Biochemist: An arginine stands out among the leucines and isoleucines on the strands of this site. The target is a Roadblock/LAMTOR2 domain-containing protein from Candidatus Bathyarchaeota archaeon, and the design is a helical minibinder of 94 residues.

Target sequence: MGDPVEEKVKRVLKTLDLAGITIHIYVERFENAYLVLISEDGVRLGTLVCSIRLREGLTRSTTLLGWKSEIQARMLAEKISHETGLITLLSVNLDEERLQKNLQGIVETLIRCLEEVKG

Starting binder: SSKEELESVEELVDFMYALAKALEVLVKKQAIPVESAKDALQFFKDIADVFQKIVDKNPEATDELKKKLAKFLKAMKEYEKAYNAYKAIAEALQ

Folding the sequences together gives this model.
């Protein structure tokens, strides 16, 4: 008799209280990708970007939907893909000013989320 | 290594095809800004160039992988046609 196959998808949700706003950070790991959601109003989709690492030192990204916080969203997605080698789908529902002001806390939380879902 | 590069293409090429087909629909409906559509076209072109170079330099690339790459390249050409139509409309409205 064989062992059952265990589900490999891992996910984590963290909530941050930064500068008087609440930010939700959701990270889900698939075999070949991360899905990352960053939002202040529940776990909601906003601007959506895609990033891939084609080889060491070569990471590319593009915006799929939306426009708000596009530059920061692409930077975050590229950082994840650069470090992990996985596809990153990242959505931000948080305006540019709030994202920029809280960027360090968001990055620190993302790093912790990535460690938790890595295994 | 060359084997790791080919495996990367194999893992990504179907995703890239699906993405190109999905974005073509949004572009035809003008559901995203024309500048975002332009950026996505360049993204597809950059990836297509890298995938093609990897496949060209690796003789162990299978016929199946080459067919999948051709499918993605065709989808990218169809996306570009949709983008060019959208670009023309956007320019006419300026």
């Amino acid at each position: 008799m064989g062992d059952p196959v265990e589900e490999k998808v891992k996910r984590v949700l963290k909530t941050l209280d930064l500068a008087g706003i609440t930010i939700h950070i959701y990270v889900e790991r698939f075999e070949n990708a991360y899905l990352v959601l960053i939002s202040e109003d529940g776990v909601r989709l906003g601007t959506l970007v895609c990033s891939i690492r084609l080889r060491e030192g070569l990471t590319r990204s593009t915006t799929l939907l939306g426009w708000k916080s596009e530059i920061q969203a692409r930077m975050l997605a590229e950082k994840i893909s650069h470090e992990t080698g996985l596809i990153t789908l990242l959505s931000v529902n948080l305006d540019e000013e709030r994202l920029q002001k809280n960027l360090q806390g968001i990055v620190e939380t993302l790093i912790r989320c990535l460690e938790e879902v890595k295994g | 290594s060359s084997k790791e590069e080919l495996e990367s293409v194999e893992e990504l090429v179907d995703f890239m095809y699906a993405l190109a087909k999905a974005l073509e629909v949004l572009v035809k409906k003008q559901a995203i800004p024309v500048e975002s559509a332009k950026d996505a076209l360049q993204f597809f072109k950059d990836i297509a160039d890298v995938f093609q170079k990897i496949v060209d330099k690796n003789p162990e690339a299978t016929d199946e992988l080459k067919k999948k790459l051709a499918k993605f390249l065709k989808a990218m050409k169809e996306y570009e046609k949709a983008y060019n139509a959208y670009k023309a409309i956007a320019e006419a409205l300026q």

Structural biologist: Every structure and outcome here is a prediction, with no measurement behind it. Each variant is built on the best design so far, the incumbent, and compared with it.

Biochemist: On the binder's first helix, L19 rests against target L64. True or false: the L19→Y variant binds less tightly than the starting design.

Structural biologist: True, it is predicted to bind less tightly, so leucine stays. No reliable bound arrangement emerges, though the ring may simply be too bulky here.

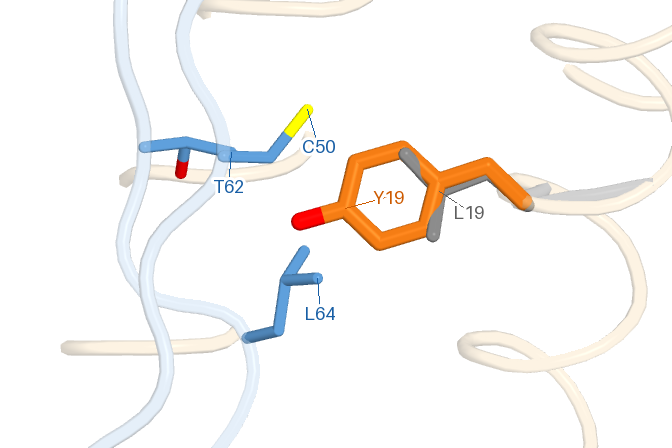
L19→Y is laid onto the earlier design's pose near target C50, T62 and L64, with the old side chain gray, the new one orange and target residues blue. The close-ups each come from a single predicted structure, whose polar contacts are dashed; only those that persist from model to model count as bonds in the text.

Biochemist: In the same helix, E11 has no steady partner and L23 touches target L64. Weaker or stronger: the binder with E11→R/L23→Q?

Structural biologist: Stronger, by prediction, and it becomes the incumbent. Q23 still meets L64, while R11 finds no lasting contact. The contacts don't explain the gain, and neither substitution can be credited alone.

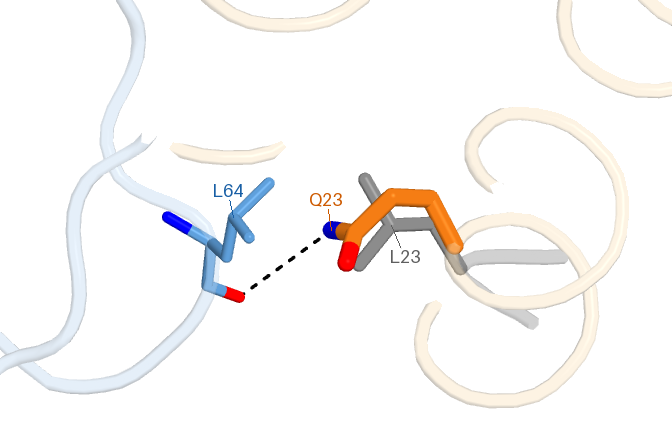
L23→Q is shown beside target L64.

Biochemist: F43, on the binder's second helix, lies across target R60, S61 and T62. Suppose F43→W were introduced. What would happen to binding?

Structural biologist: It would be expected to weaken, so F43 stays. Tryptophan keeps those neighbours and adds target C50, but binder D39 loses its hydrogen bond to target T62 and its salt bridge with target R74. The larger ring may push that polar pairing apart.

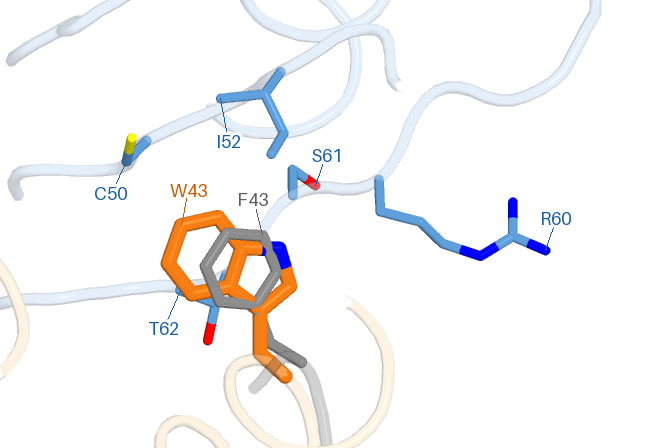
F43→W is shown with target C50, I52, R60, S61 and T62.

Biochemist: Binder Q23 touches target L64. True or false: Q23→I binds less tightly than the incumbent.

Structural biologist: True, far less tightly in the prediction, and it is dropped. Its placement on the target is uncertain. Unlike leucine and glutamine, isoleucine branches right beside the backbone, which may fit poorly here.

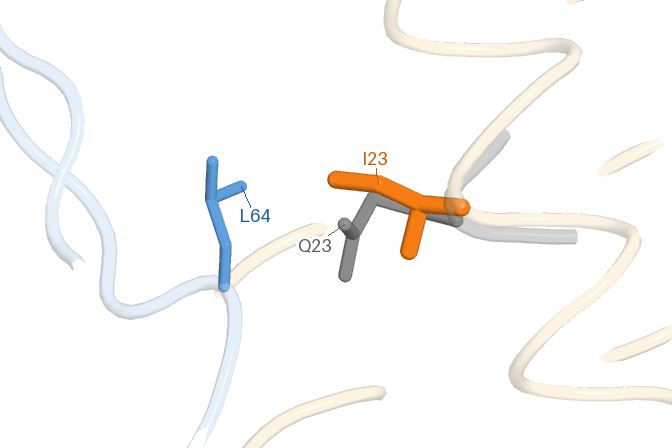
Q23→I appears next to target L64.

Biochemist: Back to binder F43, over target R60, S61 and T62. Weaker or stronger with F43→D?

Structural biologist: Much weaker, as modelled, so phenylalanine remains. There is no convincing pose to inspect. A short, charged aspartate probably cannot replace the broad surface that the ring lays over the strand.

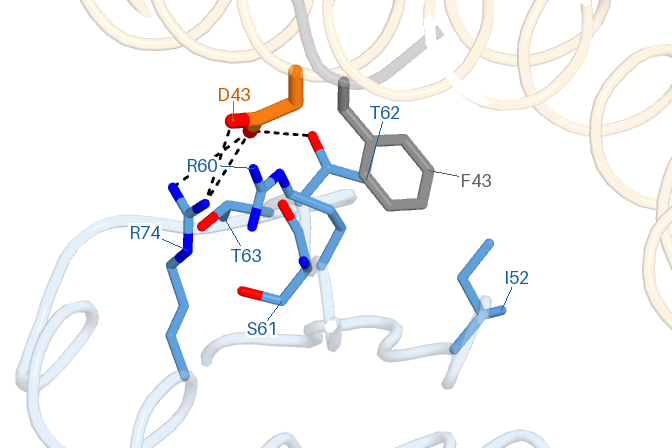
F43→D is shown among target I52, R60, S61, T62, T63 and R74.

Biochemist: L12, in the binder's first helix, sits against target I52 and I87. What would L12→N do?

Structural biologist: Predicted binding improves greatly, making this the incumbent. Asparagine keeps both neighbours. Binder F15 shifts from target C50 to L89, while binder M16 gains target I87 and binder L19 gains target C50. A smaller, polar side chain may let the helix settle better against the strands.

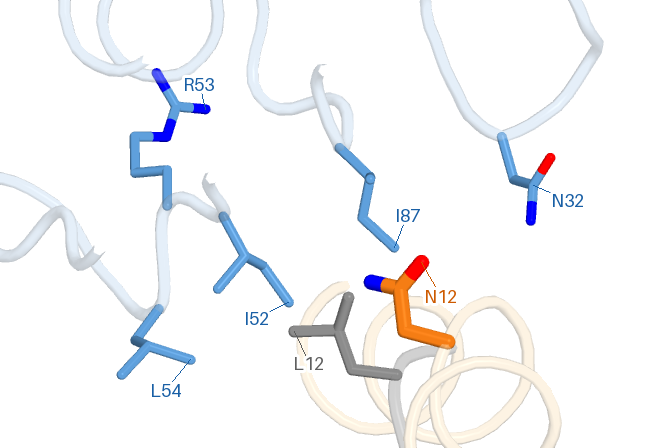
L12→N is shown with target N32, I52, R53, L54 and I87.

Biochemist: In the second helix, D39 bonds with target T62 and R74, and F43 now covers target I52 as well as R60 through T62. True or false: D39→E/F43→I loosens binding.

Structural biologist: True, the computed loss is large, and neither is kept. The variant has no dependable docking. A longer acid could misalign the polar bonds, and isoleucine could leave the strand poorly covered, but the two effects can't be separated.

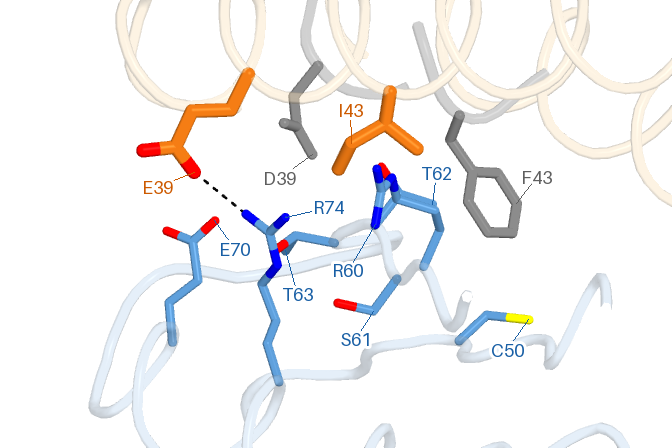
D39→E/F43→I is shown with target C50, R60, S61, T62, T63, E70 and R74.

Biochemist: Binder N12 contacts target I52 and I87. Weaker or stronger: the binder with N12→D?

Structural biologist: Stronger in the prediction, so D12 is carried forward. It touches the same pair. Binder M16 loses target I52, but binder R11 now lies against target L86 and hydrogen-bonds to the backbone of target G85. Perhaps the acid helps orient the neighbouring arginine.

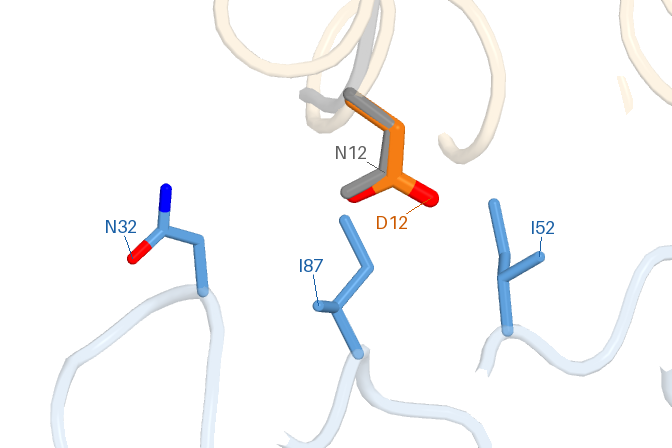
N12→D appears with target N32, I52 and I87.

Biochemist: On the second helix, A40 makes a backbone hydrogen bond to target T62, and I47 meets target I52 and L54. Suppose A40→L/I47→M were introduced.

Structural biologist: Binding would be expected to weaken sharply, so the incumbent stands. L40 leans on T62 and M47 keeps both partners, but binder L19 leaves target C50 and binder D46 no longer rests on target R60. Either replacement might disturb how the helices sit.

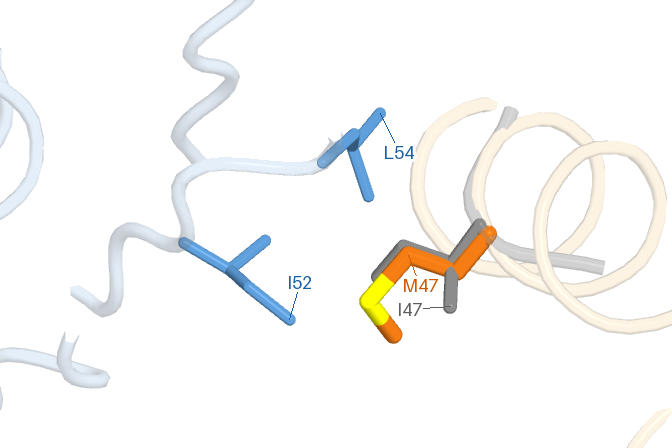
I47→M is shown against target I52 and L54.

Biochemist: Binder R11 touches target N32 and L86 and bonds to the G85 backbone. True or false: R11→V binds less tightly.

Structural biologist: True, as predicted here, and arginine is retained. Valine keeps only N32, although binder M16 regains target I52. It probably lacks the reach for that loop, and its side chain cannot donate a hydrogen bond.

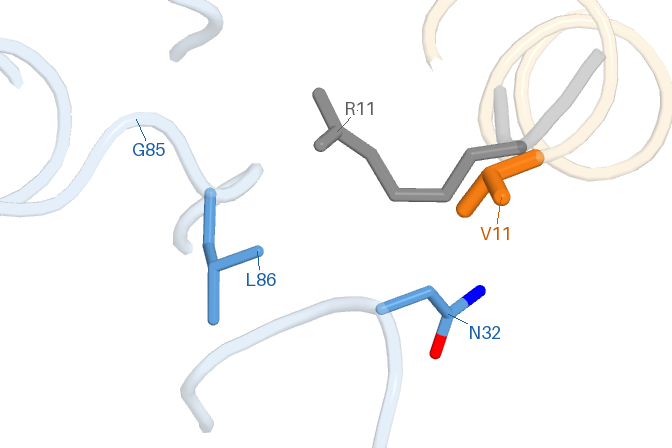
R11→V is shown near target N32, G85 and L86.

Biochemist: Binder A40 has that backbone bond to target T62. Weaker or stronger with A40→Q?

Structural biologist: Neither, the predictions say, so alanine stays. Glutamine lies against T62 and bonds to the backbone of target T63. Binder Q23 adds a bond to the target L64 backbone, and binder M16 touches target I52. The cost of ordering and desolvating polar side chains may cancel those gains.

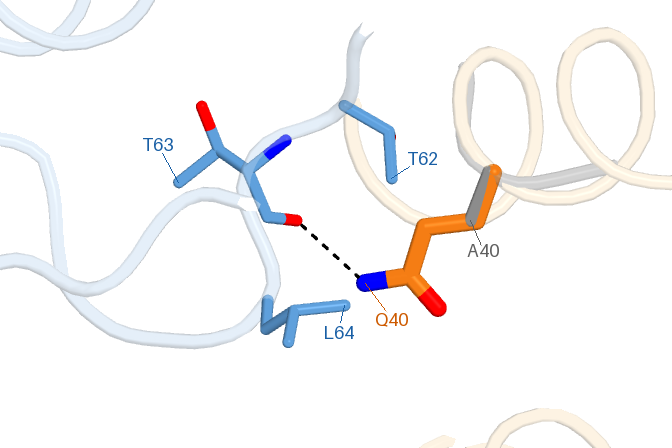
A40→Q appears beside target T62, T63 and L64.

Biochemist: D46, on the binder's second helix, rests on target R60 and forms a salt bridge with it. What would happen with D46→A?

Structural biologist: Little change in predicted binding, and the incumbent keeps D46. Alanine only grazes target L54 and R60. The bridge seems to add little, perhaps because water competes well for both charges.

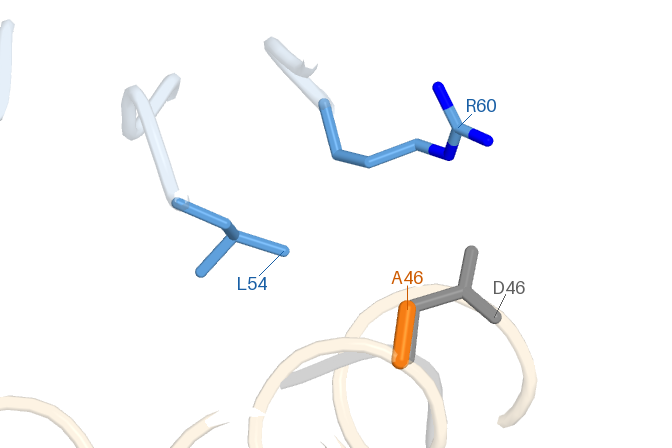
D46→A is shown with target L54 and R60.

Biochemist: M16 in the first helix touches target I87, and A40 in the second bonds to target T62. True or false: M16→F/A40→R binds less tightly.

Structural biologist: True, by a wide computed margin, and both are discarded. F16 contacts target I52 and I87, while R40 lies along target T62 and L64 and bonds to the backbones of T63 and L64. However, binder R11 loses target L86, and binder L19 loses target C50. Added bulk at either position may shift the first helix.

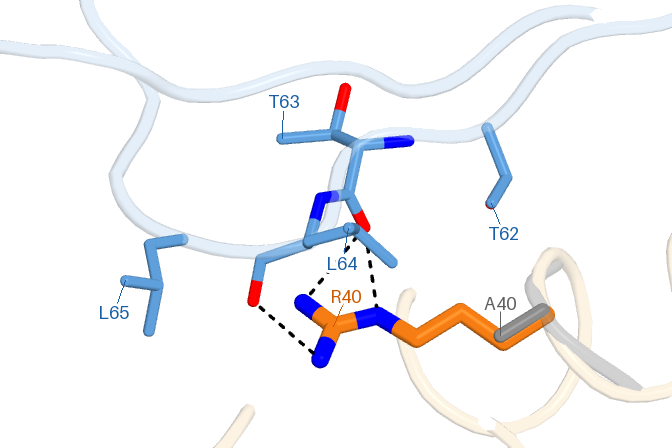
A40→R is shown along target T62, T63, L64 and L65.

Biochemist: Binder Q23 meets target L64, while F51 on the second helix only brushes target I52 and L54. Weaker or stronger: Q23→L/F51→W?

Structural biologist: Neither, as modelled, so the incumbent holds. L23 meets L64, W51 remains marginal, and binder M16 picks up target I52. Unless the substitutions offset each other, leucine and glutamine serve similarly at 23.

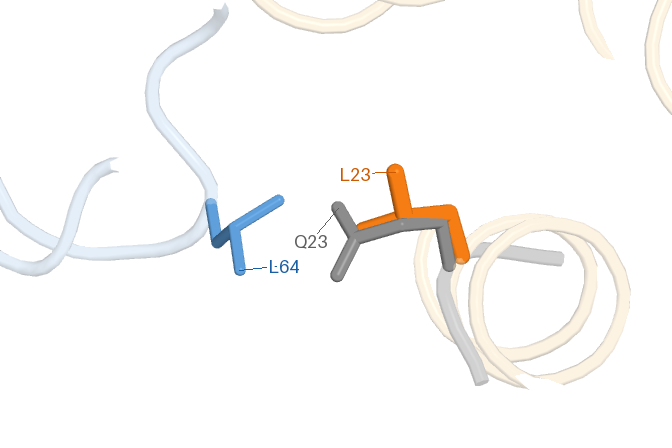
Q23→L appears beside target L64.

Biochemist: Binder L19 now sits against target C50 and L64. Suppose L19→I were introduced.

Structural biologist: Hardly any change in binding is expected, and leucine stays. Isoleucine makes only glancing contact with both. Given the tyrosine result, avoiding bulk here may matter more than a snug fit.

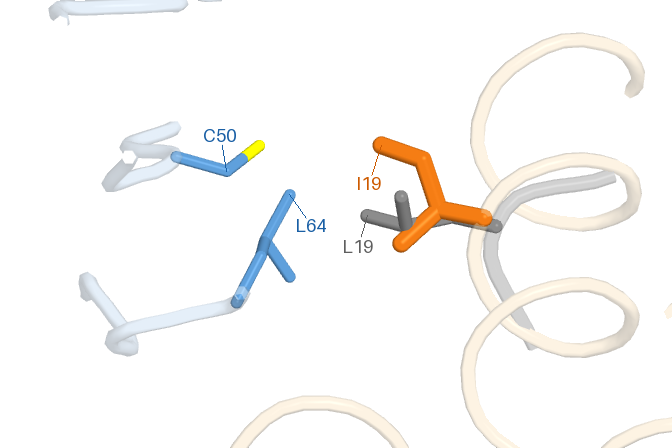
L19→I is shown with target C50 and L64.

Biochemist: V50, on the binder's second helix, touches target L54. True or false: V50→F binds less tightly.

Structural biologist: False; predicted binding is roughly equal, and valine remains. The ring reaches target L54, R55 and L58. Binder Q23 bonds to the target L64 backbone and binder L26 meets target L65, but binder L19 loses L64. The gains and loss may balance.

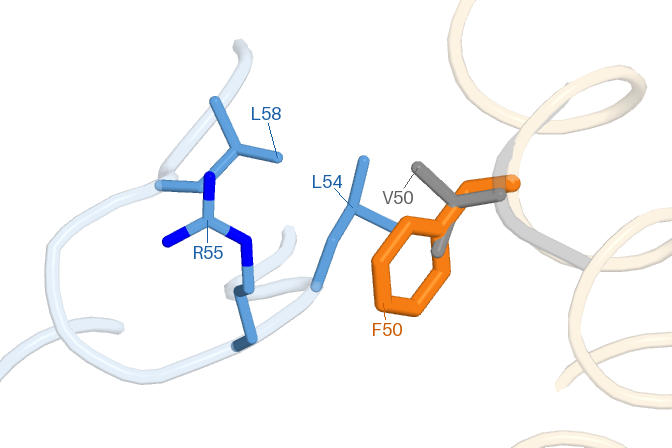
V50→F is shown near target L54, R55 and L58.

Biochemist: Binder D46 pairs with target R60, and binder I47 lies on target I52 and L54. Weaker or stronger with D46→Q/I47→M?

Structural biologist: Far weaker by prediction, so neither is adopted. Q46 touches R60 without the salt bridge, M47 keeps its neighbours, and binder L26 gains target L65. Since alanine is tolerated at 46 and both M47 variants fare badly, I suspect the flexible methionine, though no variant isolates it.

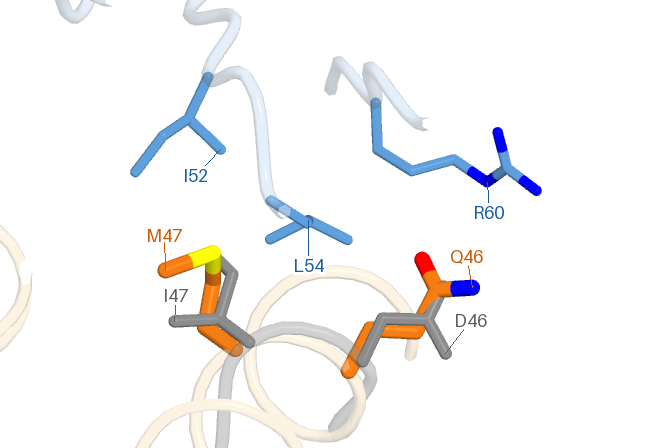
D46→Q/I47→M is shown with target I52, L54 and R60.

Biochemist: Binder R11 still reaches target N32, G85 and L86. What would R11→S do to binding?

Structural biologist: It is predicted to weaken, so R11 stays. Serine scarcely reaches N32, while binder M16 regains target I52. Together with valine, this suggests that a short side chain, polar or not, misses the G85 loop.

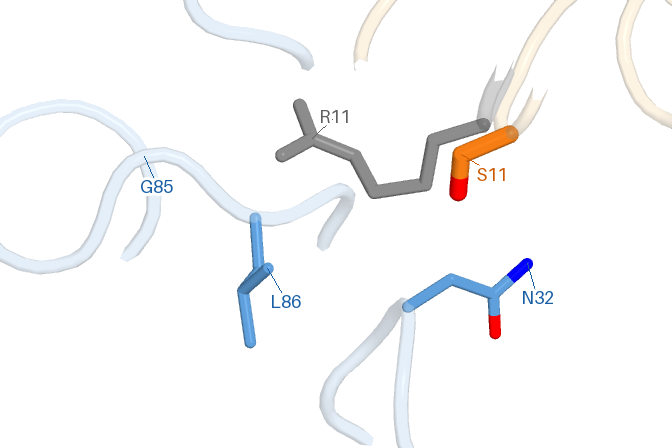
R11→S appears with target N32, G85 and L86.

Biochemist: Which design comes out best overall?

Structural biologist: The one carrying E11→R/L12→D/L23→Q, which is predicted to bind far better than the start, with a confidently modelled interface.

Its sequence: SSKEELESVERDVDFMYALAKAQEVLVKKQAIPVESAKDALQFFKDIADVFQKIVDKNPEATDELKKKLAKFLKAMKEYEKAYNAYKAIAEALQ

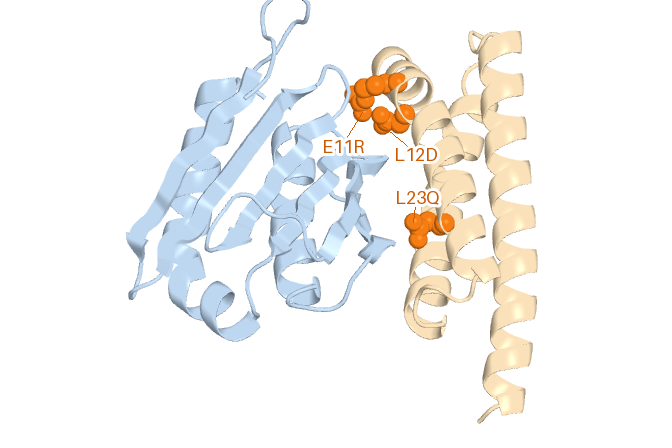
The whole final complex shows the target in pale blue and the binder in pale orange, with the side chains of E11→R/L12→D/L23→Q as orange spheres.

Biochemist: So what does this target want from a binder?

Structural biologist: The predictions favor two helices covering its strands with moderately sized side chains. On the binder's first helix, they favor a long hydrogen-bond donor, arginine, at 11 and a small polar residue at 12, with aspartate best of those tried. F15, M16 and L19 supply nonpolar contact with target I87, L89, C50 and L64. Isoleucine also serves at 19, and 23 takes glutamine or, apparently, leucine.

On the second helix, they favor phenylalanine at 43, over target R60 through T62. They also support keeping D39 for its bonds to target T62 and R74, and I47 against target I52 and L54, although those two are changed only in pairs. Positions 40, 46 and 50 tolerate glutamine, alanine and phenylalanine respectively, without benefit.

They argue against short side chains at 11, tyrosine at 19, isoleucine at 23, and tryptophan or aspartate at 43. Phenylalanine at 16, leucine or arginine at 40, and methionine at 47 are suspect from paired substitutions. Extra contacts alone do not ensure better predicted binding, especially when they cost existing ones.